# Nanobody substitutions at the surface of YcfA

The target was YcfA, a predicted RNA binding protein of the HicA-like mRNA interferase family from Bacillota.

Target sequence: MAGVDKIVDKMKRQPNNISFPEAKKVLEKYGYEEKRSKGSHHIFKNPDTKDRMPLPRQSPLKPYLVRDVLKRIGEE

Starting nanobody, numbered sequentially along the chain: ELQLVESGGGLVQAGGSLTVSCAASGFISGIIAMGWSRQAPGKERELVAMIQIFGTLNYADTVEGRFTISRDNAKNTLYLQMNSLKPEDTAMYYCVAVLPRRPSRSGVLEVYWGQGTQVTVSG

Predicted structure:
Amino acid sequence: MAGVDKIVDKMKRQPNNISFPEAKKVLEKYGYEEKRSKGSHHIFKNPDTKDRMPLPRQSPLKPYLVRDVLKRIGEE
Amino acid sequence: ELQLVESGGGLVQAGGSLTVSCAASGFISGIIAMGWSRQAPGKERELVAMIQIFGTLNYADTVEGRFTISRDNAKNTLYLQMNSLKPEDTAMYYCVAVLPRRPSRSGVLEVYWGQGTQVTVSG
Repeated sequence: MAGVDKIVDKMKRQPNNISFPEAKKVLEKYGYEEKRSKGSHHIFKNPDTKDRMPLPRQSPLKPYLVRDVLKRIGEE
Repeated sequence: ELQLVESGGGLVQAGGSLTVSCAASGFISGIIAMGWSRQAPGKERELVAMIQIFGTLNYADTVEGRFTISRDNAKNTLYLQMNSLKPEDTAMYYCVAVLPRRPSRSGVLEVYWGQGTQVTVSG
């Protein structure tokens, strides 16, 4: 879990340089669960809030997706 | 501190419509999502609908197609439009808000609840 704090810092500093595994780690820390995996598309769902975030399996992720992760964890 | 105040509950006939509202005040800048949860007598609480502060909507399967959640950001007011109401929709309806726990990066999202408004569907 210690690595998630550093990933969040990296998301803010280098939104163009975030991998799918890095974003997945952050979402899982905040209670999101990967619900389906179909080719390049993964759905992360928070069962407590019903929030869903589709995240394509791309590295690096497009910056708007990185910003969207930050918003969902209150770090925007 | 965050305050959530629901209103608009009441008695309605099956097949009818009703809108409930939730006014948010106090520490509202930290809210990342708002929604509605309900609890019928003798049953567990059920999350009905959620709206992320950036517009993404989510509904429980039991209400999808019948209920519409919306938010007036200027008034910090959340709405739930309920159509095609069934006796099974009878419940206390609670406004909920999601905020990250402080300090930042705790890994915990907290859910806050209002006092609730009763919706009773007869017939």

Every structure and outcome here was computed, and none was measured in an assay.

## The binder's loops against the target's helices

With I32Y, the nanobody's predicted grip on the target loosened sharply. I32, in CDR1, had only grazed the target's K71, R72 and G74, and the variant could not be placed reliably. A tyrosine ring may have been too bulky for that space.

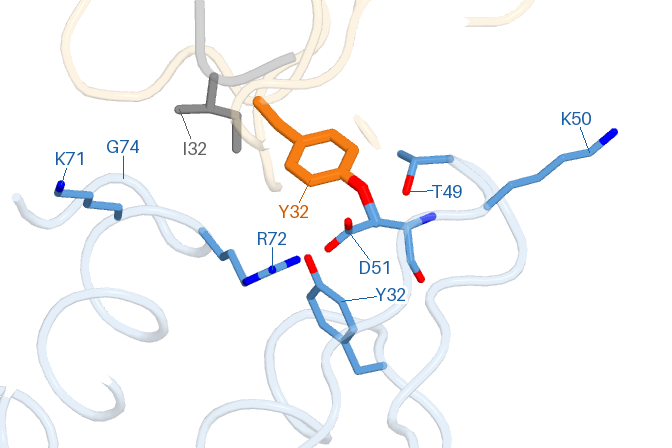
I32Y, with the old side chain gray, the new one orange and target residues, including K71, R72 and G74, blue. Throughout, dashed lines are the polar contacts of just the one model drawn; some don't hold up in repeat predictions, and the text doesn't count them.

G107L was predicted to fall far short of the running best, still the starting design. This CDR3 glycine had made a backbone hydrogen bond to the target's Y30. Leucine gave no dependable complex, perhaps because such a close backbone approach left little room for a side chain.

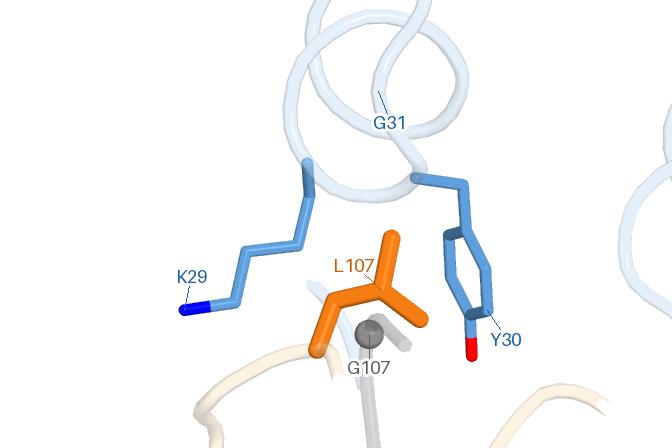
G107L beside the target's K29, Y30 and G31.

N58I with S106F signalled a loss in predicted affinity. N58 had rested against the target's K50, while S106 had skimmed its K29 and Y30. Both polar side chains became hydrophobic, but the binding mode was uncertain and neither could be blamed alone.

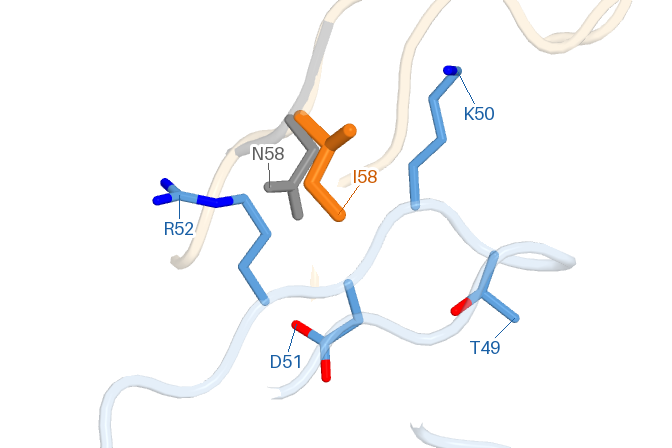
N58I, overlaid on the earlier pose, near the target's K50 and D51.

For I32T with S106F, modelled binding was weaker than for the running best. Both original residues had touched the target lightly, and no trustworthy arrangement emerged. The shared S106F was a suspect in this step and the previous one, though it was never tested alone.

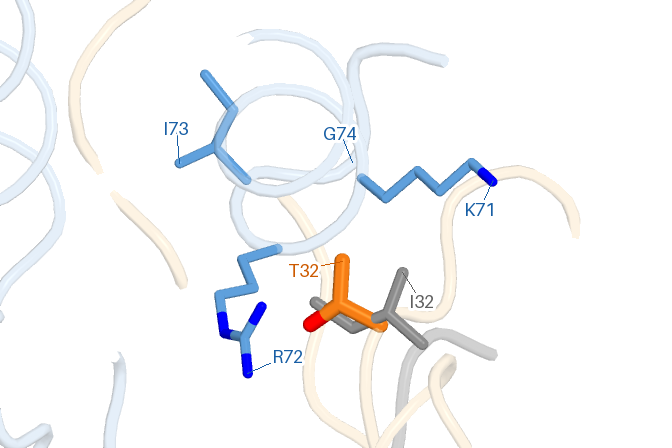
I32T near the target's K71, R72, I73 and G74.

F54P with R105L greatly slackened the computed grip. F54 had leaned on the target's K71, and R105 had formed salt bridges with its D5, D9 and E75. The variant's placement was unresolved, but leucine cannot pair with acids, and proline may also have distorted CDR2.

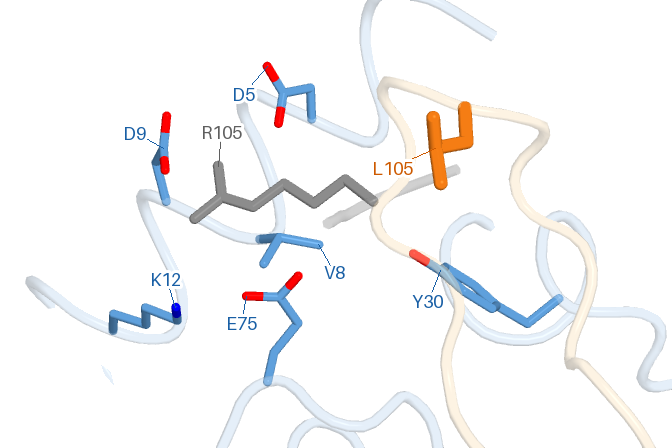
R105L, overlaid on the earlier pose, among the target's D5, D9 and E75.

G107S underperformed the running best by a wide predicted margin. No convincing complex remained to show whether the backbone bond to the target's Y30 survived. Since even small serine was costly, the loop may have needed glycine's backbone flexibility as well as its compactness.

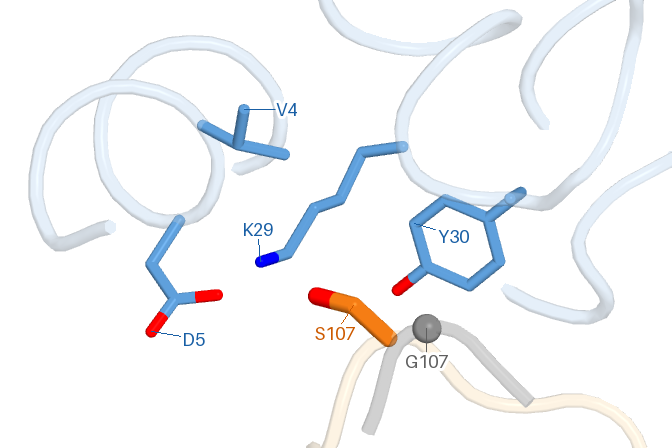
G107S near the target's K29 and Y30.

P100V with R105S pointed to lower predicted affinity. P100 had brushed the target's I73 and G74, whereas R105 had engaged its acidic cluster. Losing those salt bridges was a plausible cause, although the paired substitution and an uncertain structure left this open.

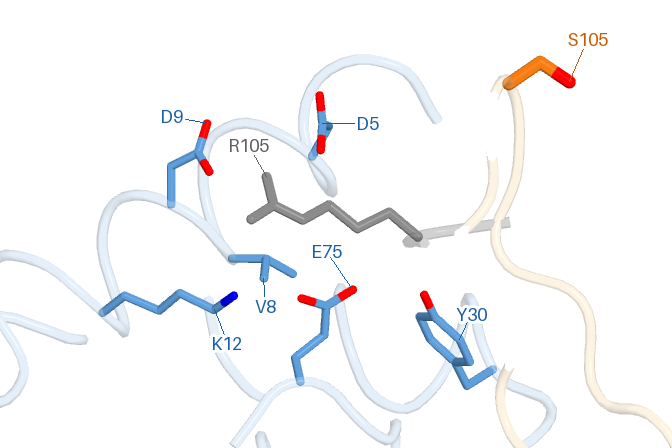
R105S, overlaid on the earlier pose, facing the target's D5, D9 and E75.

## CDR1 and CDR2 around the target's C-terminal region

For I32L with T56R, predicted binding improved, and this variant became the running best. L32 settled against the target's G74, which isoleucine had only grazed, and R56 met its R52 despite their like charges. The binder's Q52 also gained a hydrogen bond to the target's T49 backbone, and F54 reached its D68, while N58 left its K50. Leucine's different branching may have fitted better, but the credit belonged to the pair.

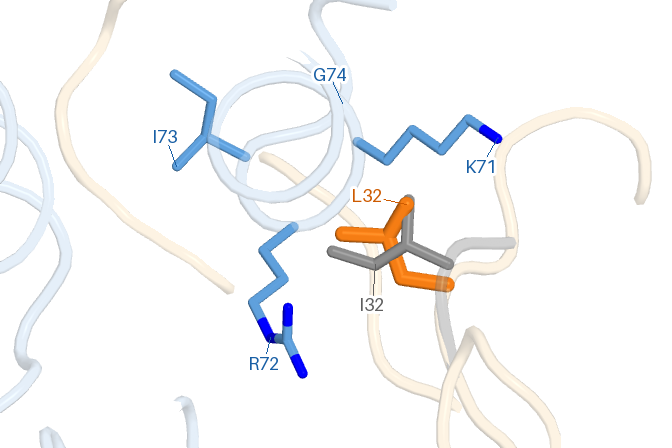
I32L beside the target's K71, R72, I73 and G74.

With F54L, the modelled grip was about the same, so phenylalanine stayed. Leucine kept the contact with the target's D68 but gave up its K71 and R72, and the binder's R56 stopped packing against the target's R52. The ring's wider reach apparently added little.

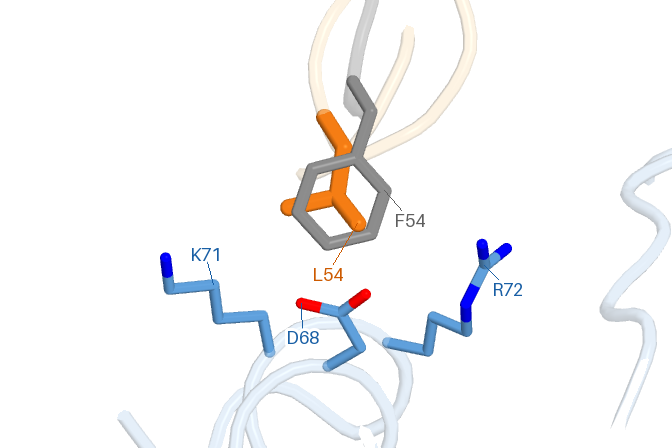
F54L near the target's D68, K71 and R72.

## CDR3 around the target's Y30 and D48

G107M with L109R was predicted to trail the running best badly. Both original residues had engaged the target's Y30, through a backbone bond and hydrophobic packing respectively. The variant had no reliable placement; losing glycine could have sufficed, so arginine's effect remained unknown.

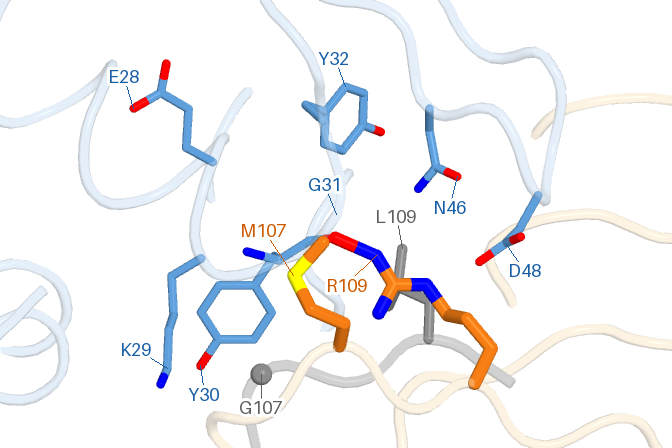
G107M and L109R near the target's K29, Y30 and D48.

V108G with V111K signalled a gain in predicted affinity, and both were carried forward. Neither valine had made much contact. Now G108 formed a backbone-to-backbone hydrogen bond with the target's K29, and K111 made a salt bridge with its D48. Glycine probably let the chain approach more closely, while lysine supplied a complementary charge, though their contributions were not separated. The binder's L32, A33 and N58 also gained packing, while F54 left the target's D68.

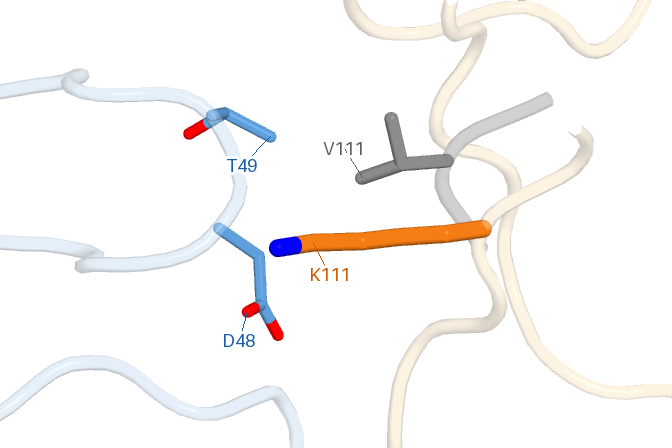
V111K beside the target's D48 and T49.

For S104F with G107Q, computed binding dropped steeply. F104 lost serine's light touch on the target's E75, Q107 only skimmed its K29, and the backbone bond between G108 and that lysine disappeared. Replacing G107 may therefore have disturbed the neighbouring backbone too.

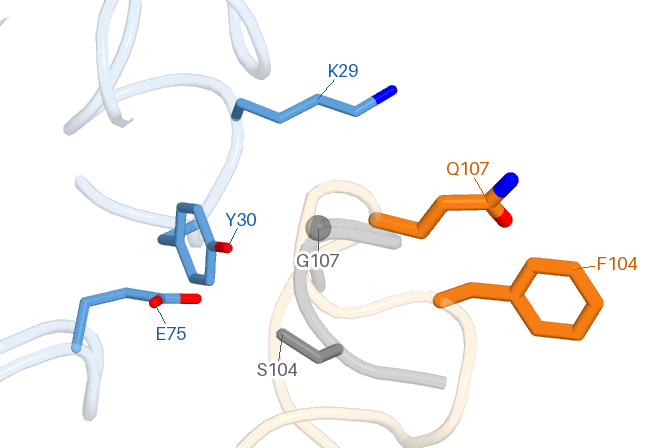
G107Q and S104F with the target's K29, Y30 and E75.

S104N with L109I left the predicted grip much looser. N104 found no lasting contact, and I109 lay against the target's D48, whereas leucine had packed against its Y30. Branching nearer the backbone may have spoiled the fit to that ring, although S104N could also have contributed.

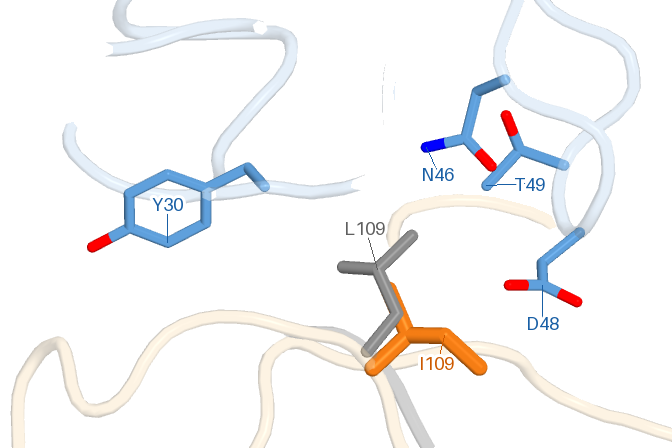
L109I near the target's Y30 and D48.

## CDR2 and the target's acidic patches

I53S outperformed the running best in the prediction and replaced it. Isoleucine had packed against the target's K71, which serine hardly reached, so the local contacts did not explain the gain. Neighbours may have settled better: L32 shifted from the target's R72 to its I73, L47 and F54 picked up its D48 and D51 respectively, and R56 no longer sat near its like-charged R52.

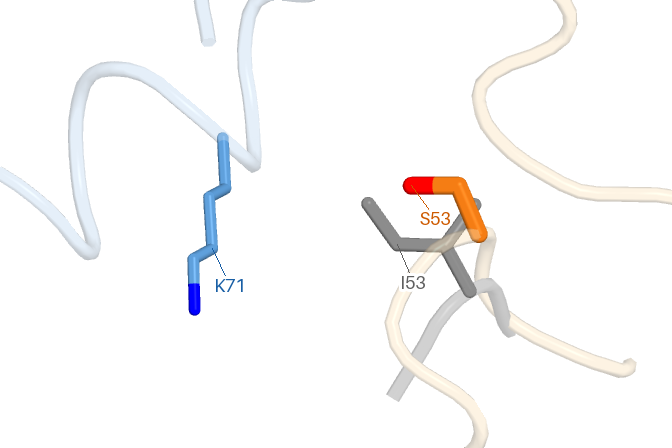
I53S beside the target's K71.

N58Y with R105K pointed to a large loss of predicted affinity. Y58 still touched the target's K50 but lacked asparagine's hydrogen bond to that backbone. K105 merely grazed the target's D5, losing arginine's salt bridges. Positive charge alone seemed insufficient, perhaps because arginine's broad guanidinium group can span several acids, though N58Y may have shared the cost.

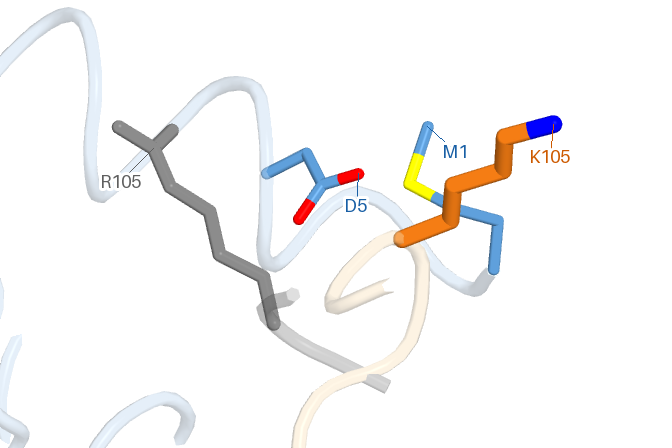
R105K near the target's M1 and D5, with the old binder overlaid on the new pose.

For Q52K with K111H, modelled binding fell far below the running best. K52 lay against the target's T49 and D51 without glutamine's hydrogen bond, and H111 touched its D48 without a salt bridge, as expected for a mostly neutral histidine. The binder's N58 also lost its bond to the target's backbone. Packing apparently could not replace these polar links.

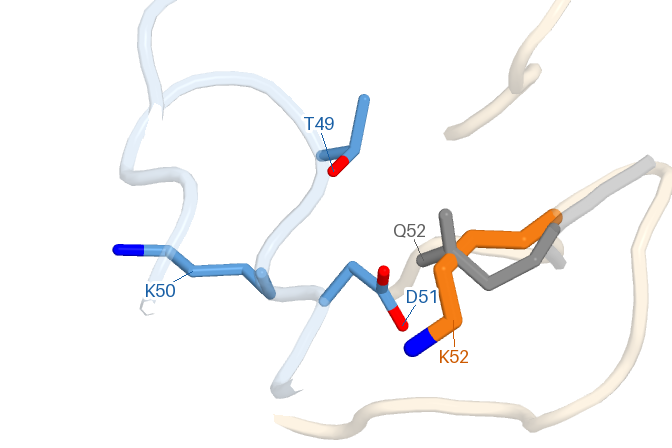
Q52K beside the target's T49, K50 and D51.

Q52N with R105Y weakened the predicted grip severely. The shorter N52 no longer bonded to the target's T49 backbone, and N58 again lost its own hydrogen bond. Y105 retained packing and hydrogen-bonded to the target's D9 and K12, but formed no salt bridges. Lost reach and lost charge may both have mattered.

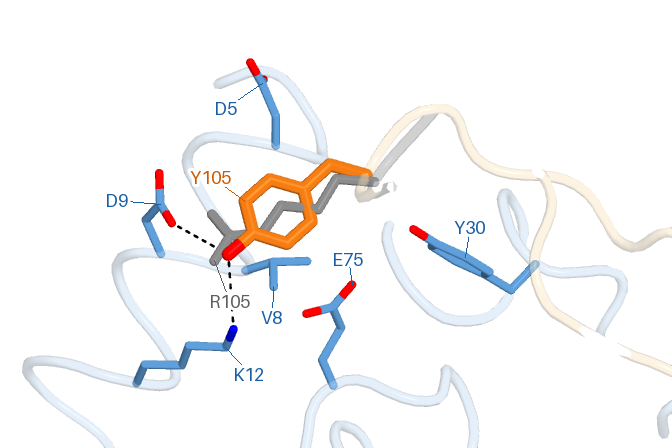
R105Y among the target's D5, V8, D9, K12 and E75.

## The whole interface

The best design carried I32L, I53S, T56R, V108G and V111K. It was predicted to bind far better than the start, with a confidently modelled interface.

Final sequence: ELQLVESGGGLVQAGGSLTVSCAASGFISGILAMGWSRQAPGKERELVAMIQSFGRLNYADTVEGRFTISRDNAKNTLYLQMNSLKPEDTAMYYCVAVLPRRPSRSGGLEKYWGQGTQVTVSG

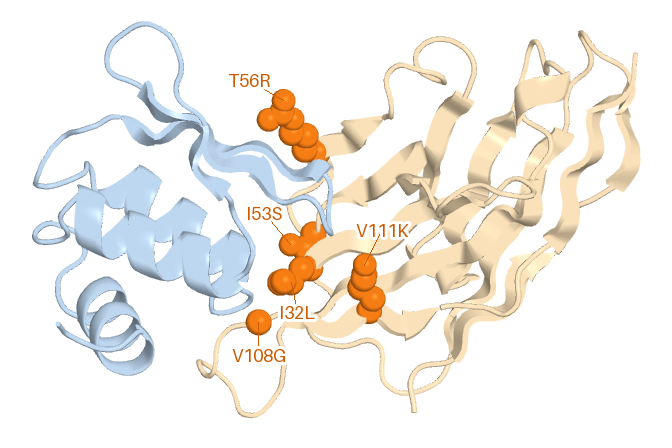
The final complex, with the target pale blue, the binder pale orange and side chains that differ from the start as orange spheres.

The predictions favored positive side chains facing the target's acids: arginine at binder position 105 for D5, D9 and E75, and lysine at 111 for D48. They also favored amides able to reach the target's backbone, with the binder's Q52 bonding to T49 and its N58 to K50. Around the target's K29 and Y30, the preferred CDR3 had glycines at 107 and 108 and leucine at 109. Much of this evidence came from paired substitutions.

Elsewhere on the binder, the predictions favored leucine at 32 and a small serine at 53, while 54 accepted phenylalanine or leucine. They argued against a bulky tyrosine at 32, against trading salt bridges or hydrogen bonds for packing alone, and most clearly against replacing G107, even with serine.